Q: What is the target, and where is its site?

A: It is a transglutaminase-like domain-containing protein from Sulfurovum. The site spans a helix face and nearby strand and loop residues.

Q: The target sequence is: MHSTILKLFFLFLFLWGCSTVHDPHQQSSRKVLAIQLMELDEKISYHEAQDLSSAIFQRSAVLDQMFERTGNPYMHNFLVNIGLKKKGLCYHYSDGLYSYLKQKNYSGFEFHLVGANIGDYWREHNALVVVAKGQKVMDGIVVDPWRDERELYFSKISEDRTYEWKHRIRRGCY

The starting minibinder, 77 residues long, is: MEKYKFPDMQPERKGGLLLVKVKVLASKKEGATEEEVKEAVREFLKKYDLNFSFTIKKRKEKDPKYDIYDAFLKEKQ

This is the structural model for those sequences.
Amino acid sequence: MHSTILKLFFLFLFLWGCSTVHDPHQQSSRKVLAIQLMELDEKISYHEAQDLSSAIFQRSAVLDQMFERTGNPYMHNFLVNIGLKKKGLCYHYSDGLYSYLKQKNYSGFEFHLVGANIGDYWREHNALVVVAKGQKVMDGIVVDPWRDERELYFSKISEDRTYEWKHRIRRGCY
Amino acid sequence: MEKYKFPDMQPERKGGLLLVKVKVLASKKEGATEEEVKEAVREFLKKYDLNFSFTIKKRKEKDPKYDIYDAFLKEKQ
Repeated sequence: MHSTILKLFFLFLFLWGCSTVHDPHQQSSRKVLAIQLMELDEKISYHEAQDLSSAIFQRSAVLDQMFERTGNPYMHNFLVNIGLKKKGLCYHYSDGLYSYLKQKNYSGFEFHLVGANIGDYWREHNALVVVAKGQKVMDGIVVDPWRDERELYFSKISEDRTYEWKHRIRRGCY
Repeated sequence: MEKYKFPDMQPERKGGLLLVKVKVLASKKEGATEEEVKEAVREFLKKYDLNFSFTIKKRKEKDPKYDIYDAFLKEKQ
């Protein structure tokens, strides 16, 4: 009599288990980012750094879905520019991260916007920077969900080989 | 003063694998051997549950407080 109910219960557990499968590569990247974030200041706990790293990866995935992200970032920009997609430019990602993370009130961190090639219509780029509270923007970690097709780009801002970053007072591409 | 520090993690993607270069600072006061530095890297990886293989290479540059190594981490599987 209860065998059918038990089978349905196991089916639900199976479906729930499938929805929690993680990409091992993304899991390693989350941990590496967490370690970099923790190392920004001796006062930052690994637990707070893990929470922030997870939030950054999870929010970036949500933004990809909201923007209906196509694989290649330059192809997606083309689709936005011709009106087939509404959002997904570099500053849509950096603004989306900034507004979300700022609302979560992380005690050990500050969030800033940075730009590269500012004023150059074709080359201007925007990203988020995370710093320990009270530290200089240029000592932080740059986070760029736009840059790579399936991966979150992050590095110490001084180690970015692609862009030379400057602090932006005002957000977004103009 | 910590015997080992692991600053300046530099992640990179190559061929779908995550590669990480990390600087290893080994206190000269403690006088660690290369094998002890390798063990410190293994403990670092275990502490953060990181599934990487690695090699190390001692840097030639001199520092008054530290022997400096590079650890080249390669994501497993």

How certain are the effects of changing it?

A: However plausible, the structures and binding effects are all computed, not measured.

Q: What happens with Y48E and F52T in the binder?

A: Tyr48, on the binder's helix, rests against the target's Ile35, Met38 and Tyr46, while Phe52, on strand 4, meets the target's Ser28. The pair is predicted to be strongly deleterious, leaving no reliable pose. Lost aromatic packing is a likely cause, though neither substitution is isolated.

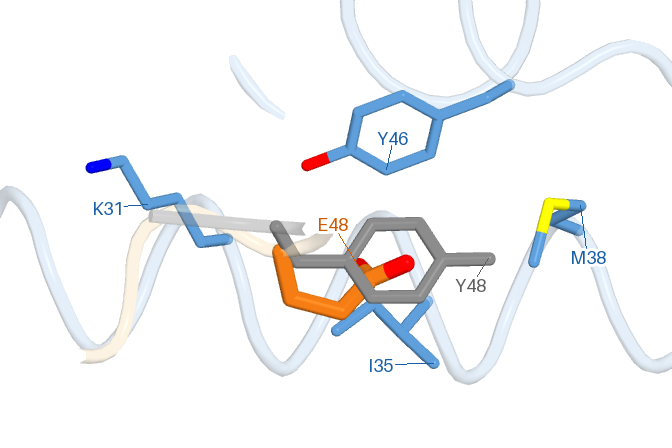
Y48E overlaid on the starting pose, with the old side chain gray, the new one orange, and target Lys31, Ile35, Met38 and Tyr46 blue. Here and below, any dashes link polar atoms that lie close in one sampled model; the text counts only contacts that most of the models share.

Q: And Y48H alone?

A: This replaces the same ring against target Ile35, Met38 and Tyr46. Predicted binding is greatly reduced, and placement is uncertain. Histidine may be too small and polar for this hydrophobic patch.

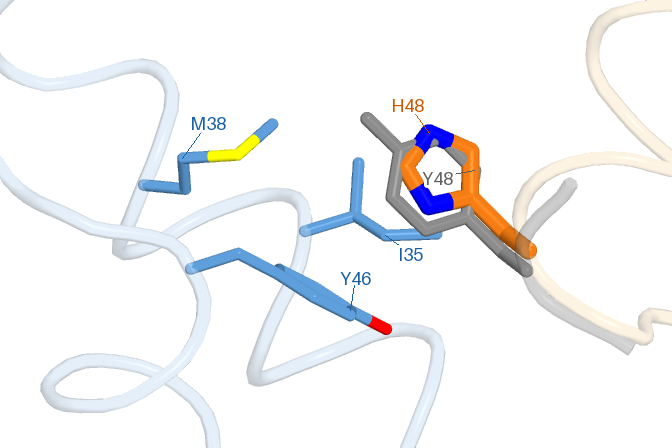
Y48H beside target Ile35, Met38 and Tyr46.

Q: What about P7V?

A: Binder Pro7, on strand 1, makes no consistent target contact. Valine is predicted to weaken binding, with no dependable pose. The contacts do not explain why.

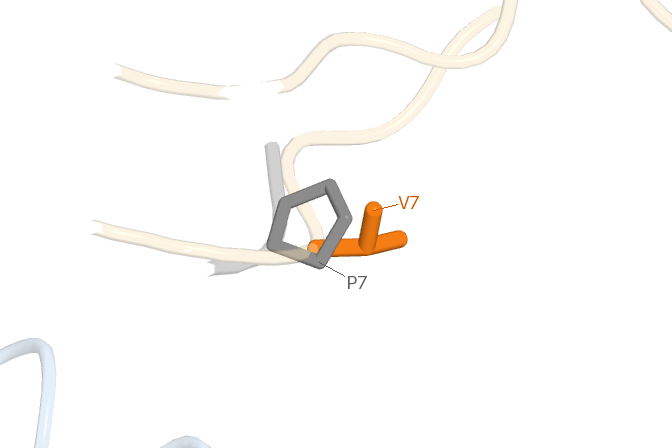
P7V overlaid on the starting pose, with no target residue nearby.

Q: R13K with D49Y?

A: Arg13, on binder strand 2, hydrogen-bonds to target His25 and Ser29 and forms a salt bridge with Glu151. The binder's loop residue Asp49 holds target Lys31 through a salt bridge and a backbone hydrogen bond. Predicted binding is sharply reduced, without a clear pose. Lysine offers fewer hydrogen bonds and tyrosine lacks the negative charge, so either could contribute.

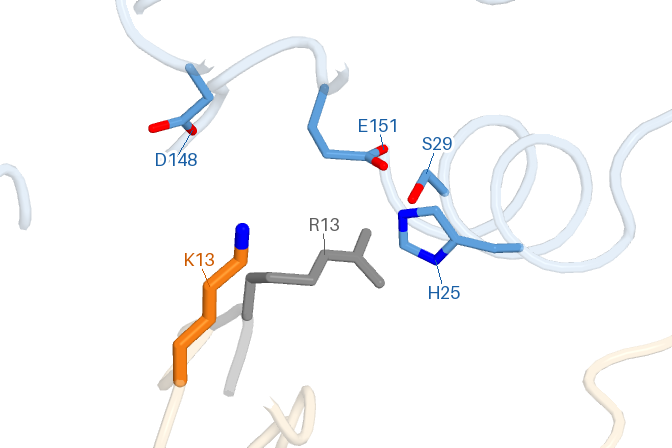
R13K overlaid on the starting pose near target His25, Ser29 and Glu151.

Q: How do L18Y and D49P fare?

A: Leu18, on binder strand 3, lies against target Ser28 and Ser29, and Asp49 pairs with target Lys31. Together they are predicted to weaken binding greatly. No convincing pose emerges. Proline removes the charge and may distort the loop, but this mutant cannot separate the substitutions.

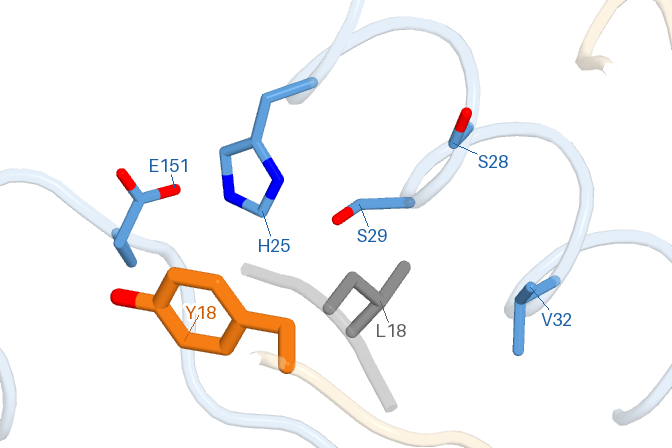
L18Y overlaid on the starting pose near target His25, Ser28, Ser29 and Val32.

Q: What does E12R do?

A: Glu12, on binder strand 2, forms a salt bridge with target Arg161. The reversal is predicted to be beneficial, and this mutant becomes the parent, the design that further substitutions build on. Arg12 has no lasting target contact, so the bridge seems dispensable and the gain is unexplained.

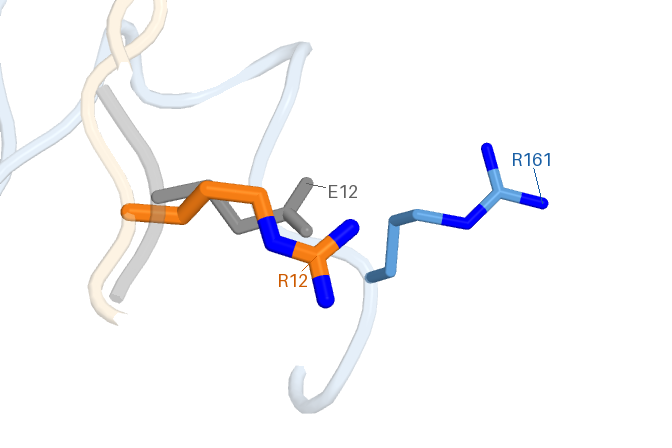
E12R beside target Arg161.

Q: And R13K with L50Q?

A: In this parent, Arg13 bonds to target Ser29 and Glu151, while the loop residue Leu50 leans on target Lys31 and Ile35. The combination is predicted to be highly deleterious, and the binder cannot be placed reliably. Altered hydrogen bonding, lost hydrophobic contact or both may be responsible.

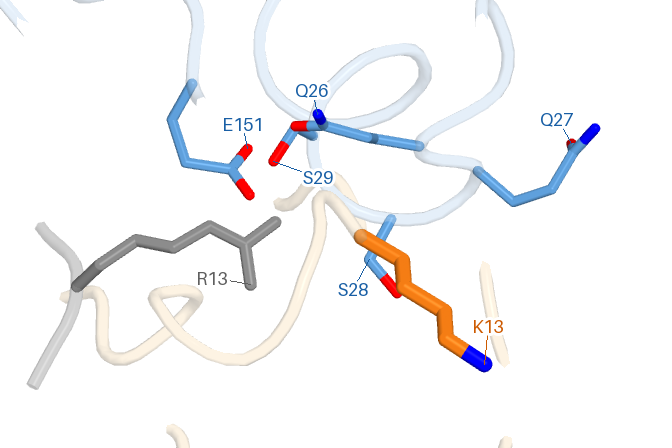
R13K overlaid on the parent's pose near target Ser29 and Glu151.

Q: What about M9N and Q10H?

A: Met9, in a binder loop, covers target Val32, Ile35 and Gln36, with a backbone hydrogen bond to the last. Gln10, on binder strand 2, hydrogen-bonds to target Glu159. Predicted binding is greatly reduced, with no settled pose. Asparagine probably suits the nonpolar surface poorly, and histidine may miss the bond, but their shares are unknown.

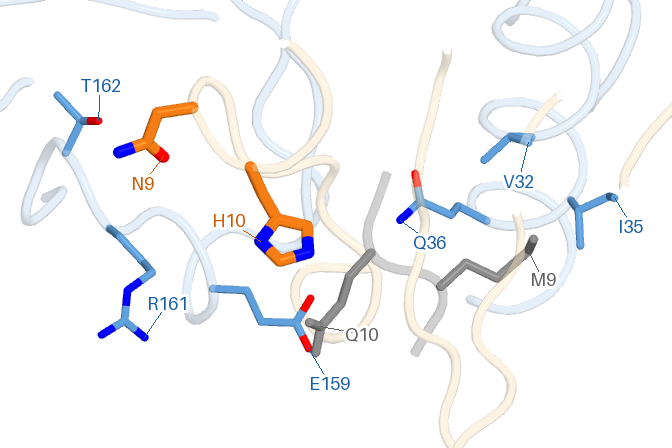
M9N and Q10H overlaid on the parent's pose near target Val32, Ile35, Gln36 and Glu159.

Q: Y48F?

A: This removes only the hydroxyl from the ring contacting target Ile35, Met38 and Tyr46. It is predicted to be deleterious. The binder adopts a different pose, where Phe48 meets target Asn77, Phe78 and Tyr174 and shares a backbone hydrogen bond with Met75. The hydroxyl may favor the original placement, although no specific bond accounts for that.

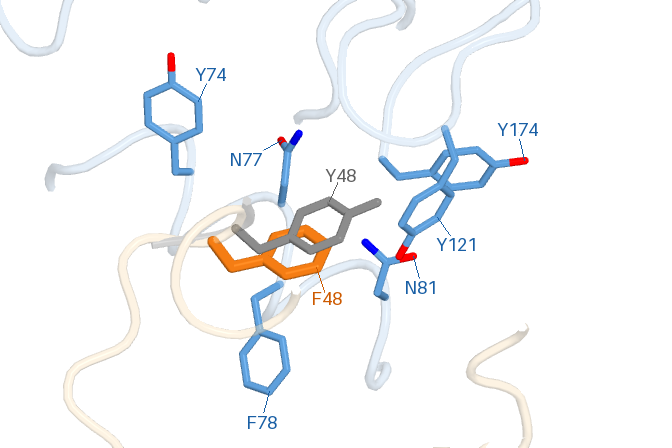
Y48F, with the parent overlaid on the mutant's pose, near target Asn77, Phe78 and Tyr174.

Q: How does Q10F fare?

A: Binder Gln10 both touches and hydrogen-bonds to target Glu159. Phenylalanine is predicted to weaken binding severely, leaving the pose unresolved. A nonpolar ring presumably makes a poor partner for the carboxylate.

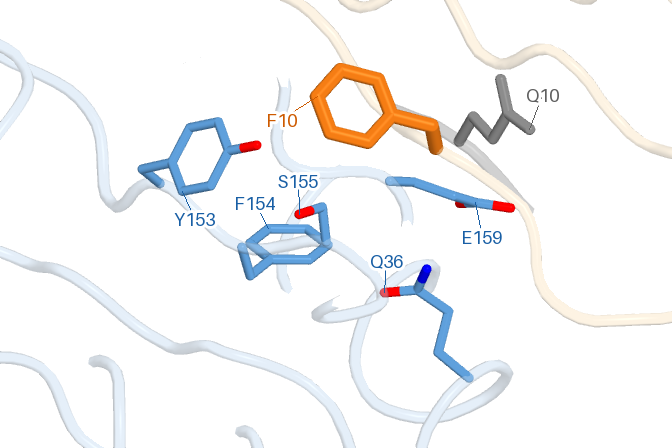
Q10F overlaid on the parent's pose near target Phe154 and Glu159.

Q: And F52E?

A: Binder Phe52 sits against target Ser28. Predicted binding is much reduced, with no trustworthy pose. Glutamate lacks the ring's broad surface, and its charge may be costly to shield from water.

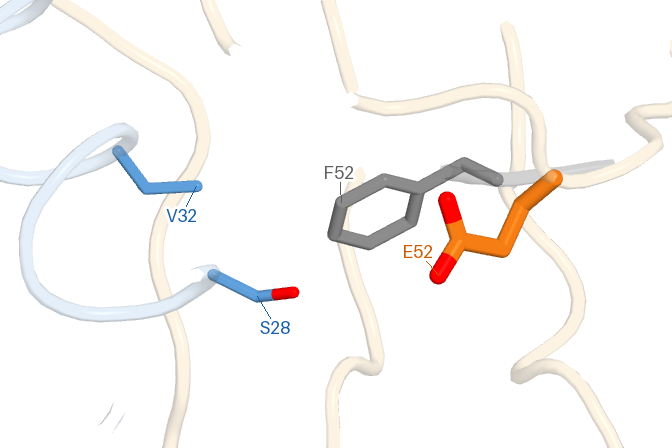
F52E overlaid on the parent's pose near target Ser28 and Val32.

Q: What happens with V20K?

A: Val20, on binder strand 3, contacts target Val32. Lysine is predicted to be strongly deleterious. Placement becomes uncertain, plausibly because a long, charged side chain fits badly against this nonpolar spot.

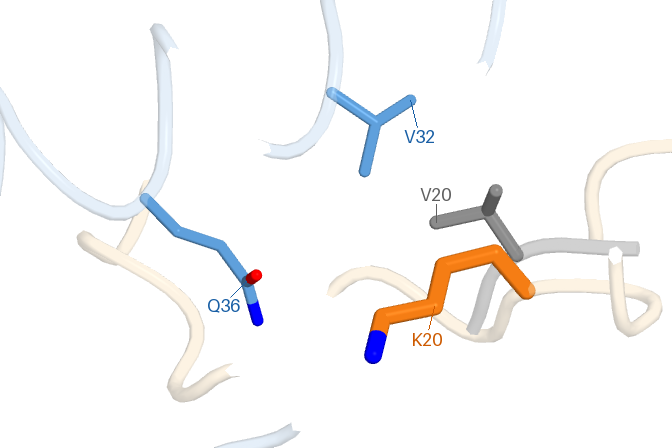
V20K overlaid on the parent's pose near target Val32 and Gln36.

Q: What about R13H?

A: Binder Arg13 has its hydrogen bond to target Ser29 and salt bridge to Glu151. Predicted binding is improved, making this mutant the parent. His13 hydrogen-bonds to target His25 and Glu151 and rests against the latter. A compact polar ring may fit these loops better than a long, flexible chain.

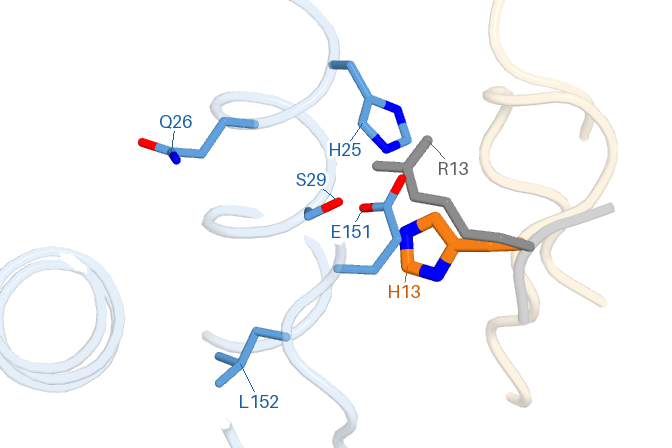
R13H beside target His25, Ser29 and Glu151.

Q: P7L with L18Y?

A: Binder Pro7 has no regular target partner, while Leu18 now touches target Ser28, Ser29 and Val32. The pair is predicted to strengthen binding, and both carry forward. Leu7 only grazes target Glu39, whereas Tyr18 keeps leucine's contacts and adds target His25.

Binder His13 now leans on His25 too, and trades its hydrogen bond to target Glu151 for one to Asp23. Binder Gly16 gains a backbone hydrogen bond to His25, while binder Val20 leaves Val32. Fuller contact around His25 may explain the gain, though neither substitution is isolated. Tyrosine's acceptance here casts suspicion on D49P in the earlier pairing.

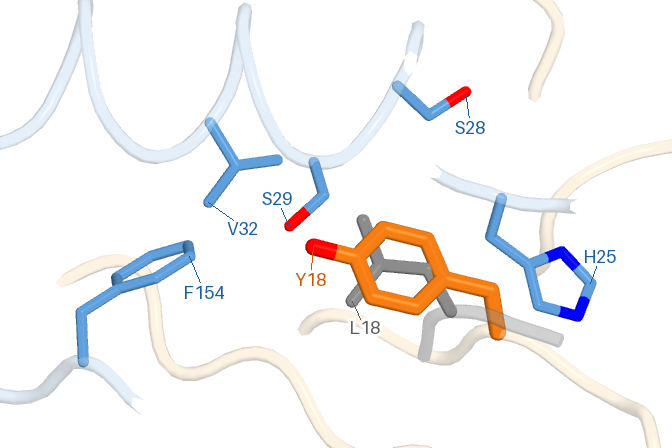
L18Y beside target His25, Ser28, Ser29 and Val32.

Q: How do H13Y and Y18H fare?

A: Binder His13 engages target Asp23, His25 and Glu151, and Tyr18 spans target His25, Ser28, Ser29 and Val32. Swapping the rings is predicted to be highly deleterious, with no clear pose. Each position may need its own ring size and bonding geometry, though either change could dominate.

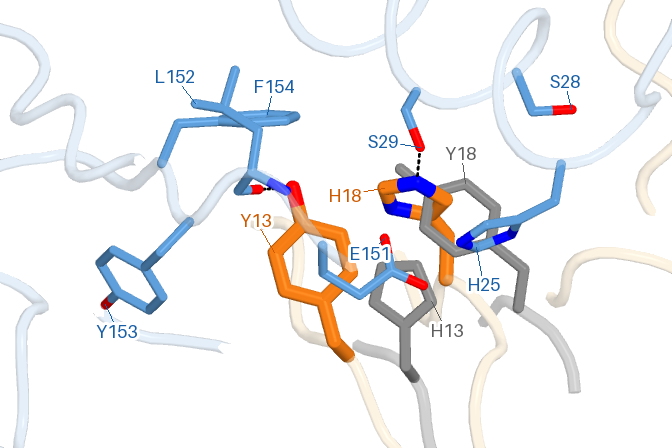
H13Y and Y18H beside target His25, Ser28, Ser29 and Glu151.

Q: And Y18N?

A: This replaces the binder ring lying across target His25, Ser28, Ser29 and Val32. Predicted binding is reduced. Asn18 reaches only Ser29, forming a hydrogen bond, and binder His13 shifts from target Asp23 and His25 to Phe154. The new bonds apparently cannot make up for broad packing.

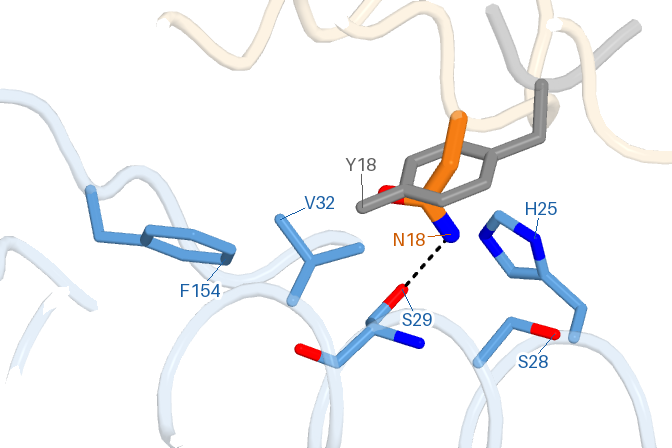
Y18N beside target His25, Ser28, Ser29 and Val32.

Q: What does D8E do?

A: Asp8, in a binder loop, forms a salt bridge with target Lys156 but lies near the like-charged Glu159. The substitution is predicted to be neutral, and the parent stays. Glu8 merely brushes target Glu39, so losing an attraction and a repulsion may roughly cancel.

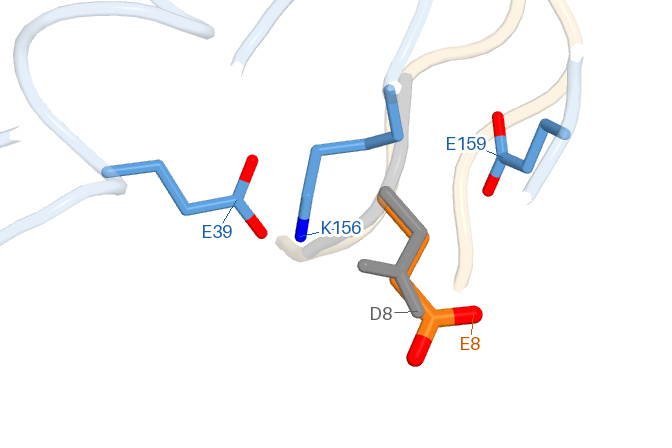
D8E beside target Glu39, Lys156 and Glu159.

Q: Which design is best overall?

A: The one carrying P7L, E12R, R13H and L18Y. Its predicted binding is greatly improved over the start, and its interface is modelled with confidence.

Its sequence is: MEKYKFLDMQPRHKGGLYLVKVKVLASKKEGATEEEVKEAVREFLKKYDLNFSFTIKKRKEKDPKYDIYDAFLKEKQ

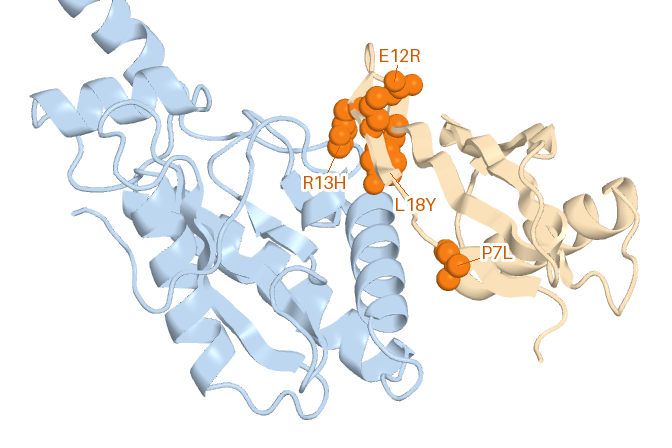
The final complex, with the target pale blue, the binder pale orange and the substituted side chains as orange spheres.

Q: What does this target want from a binder?

A: The predictions favor nonpolar and aromatic cover along the target helix: binder Met9 on Val32 and Ile35, Pro11 on Val32, Phe44 on Ile35, and Phe52 on Ser28. At binder position 48, tyrosine is preferred to histidine or phenylalanine against the target's Ile35, Met38 and Tyr46.

Around that core, they favor binder His13 and a broad Tyr18 ring beside target His25, and a hydrogen-bonding Gln10 facing target Glu159. An acidic Asp49 and a nonpolar Leu50 also seem to suit target Lys31, though that evidence comes from double mutants.

They disfavor lysine at binder position 20, glutamate at 52, phenylalanine at 10, asparagine at 18 and valine at 7. Salt bridges alone are a poor guide, since those at binder positions 8, 12 and 13 can each be lost without a predicted penalty.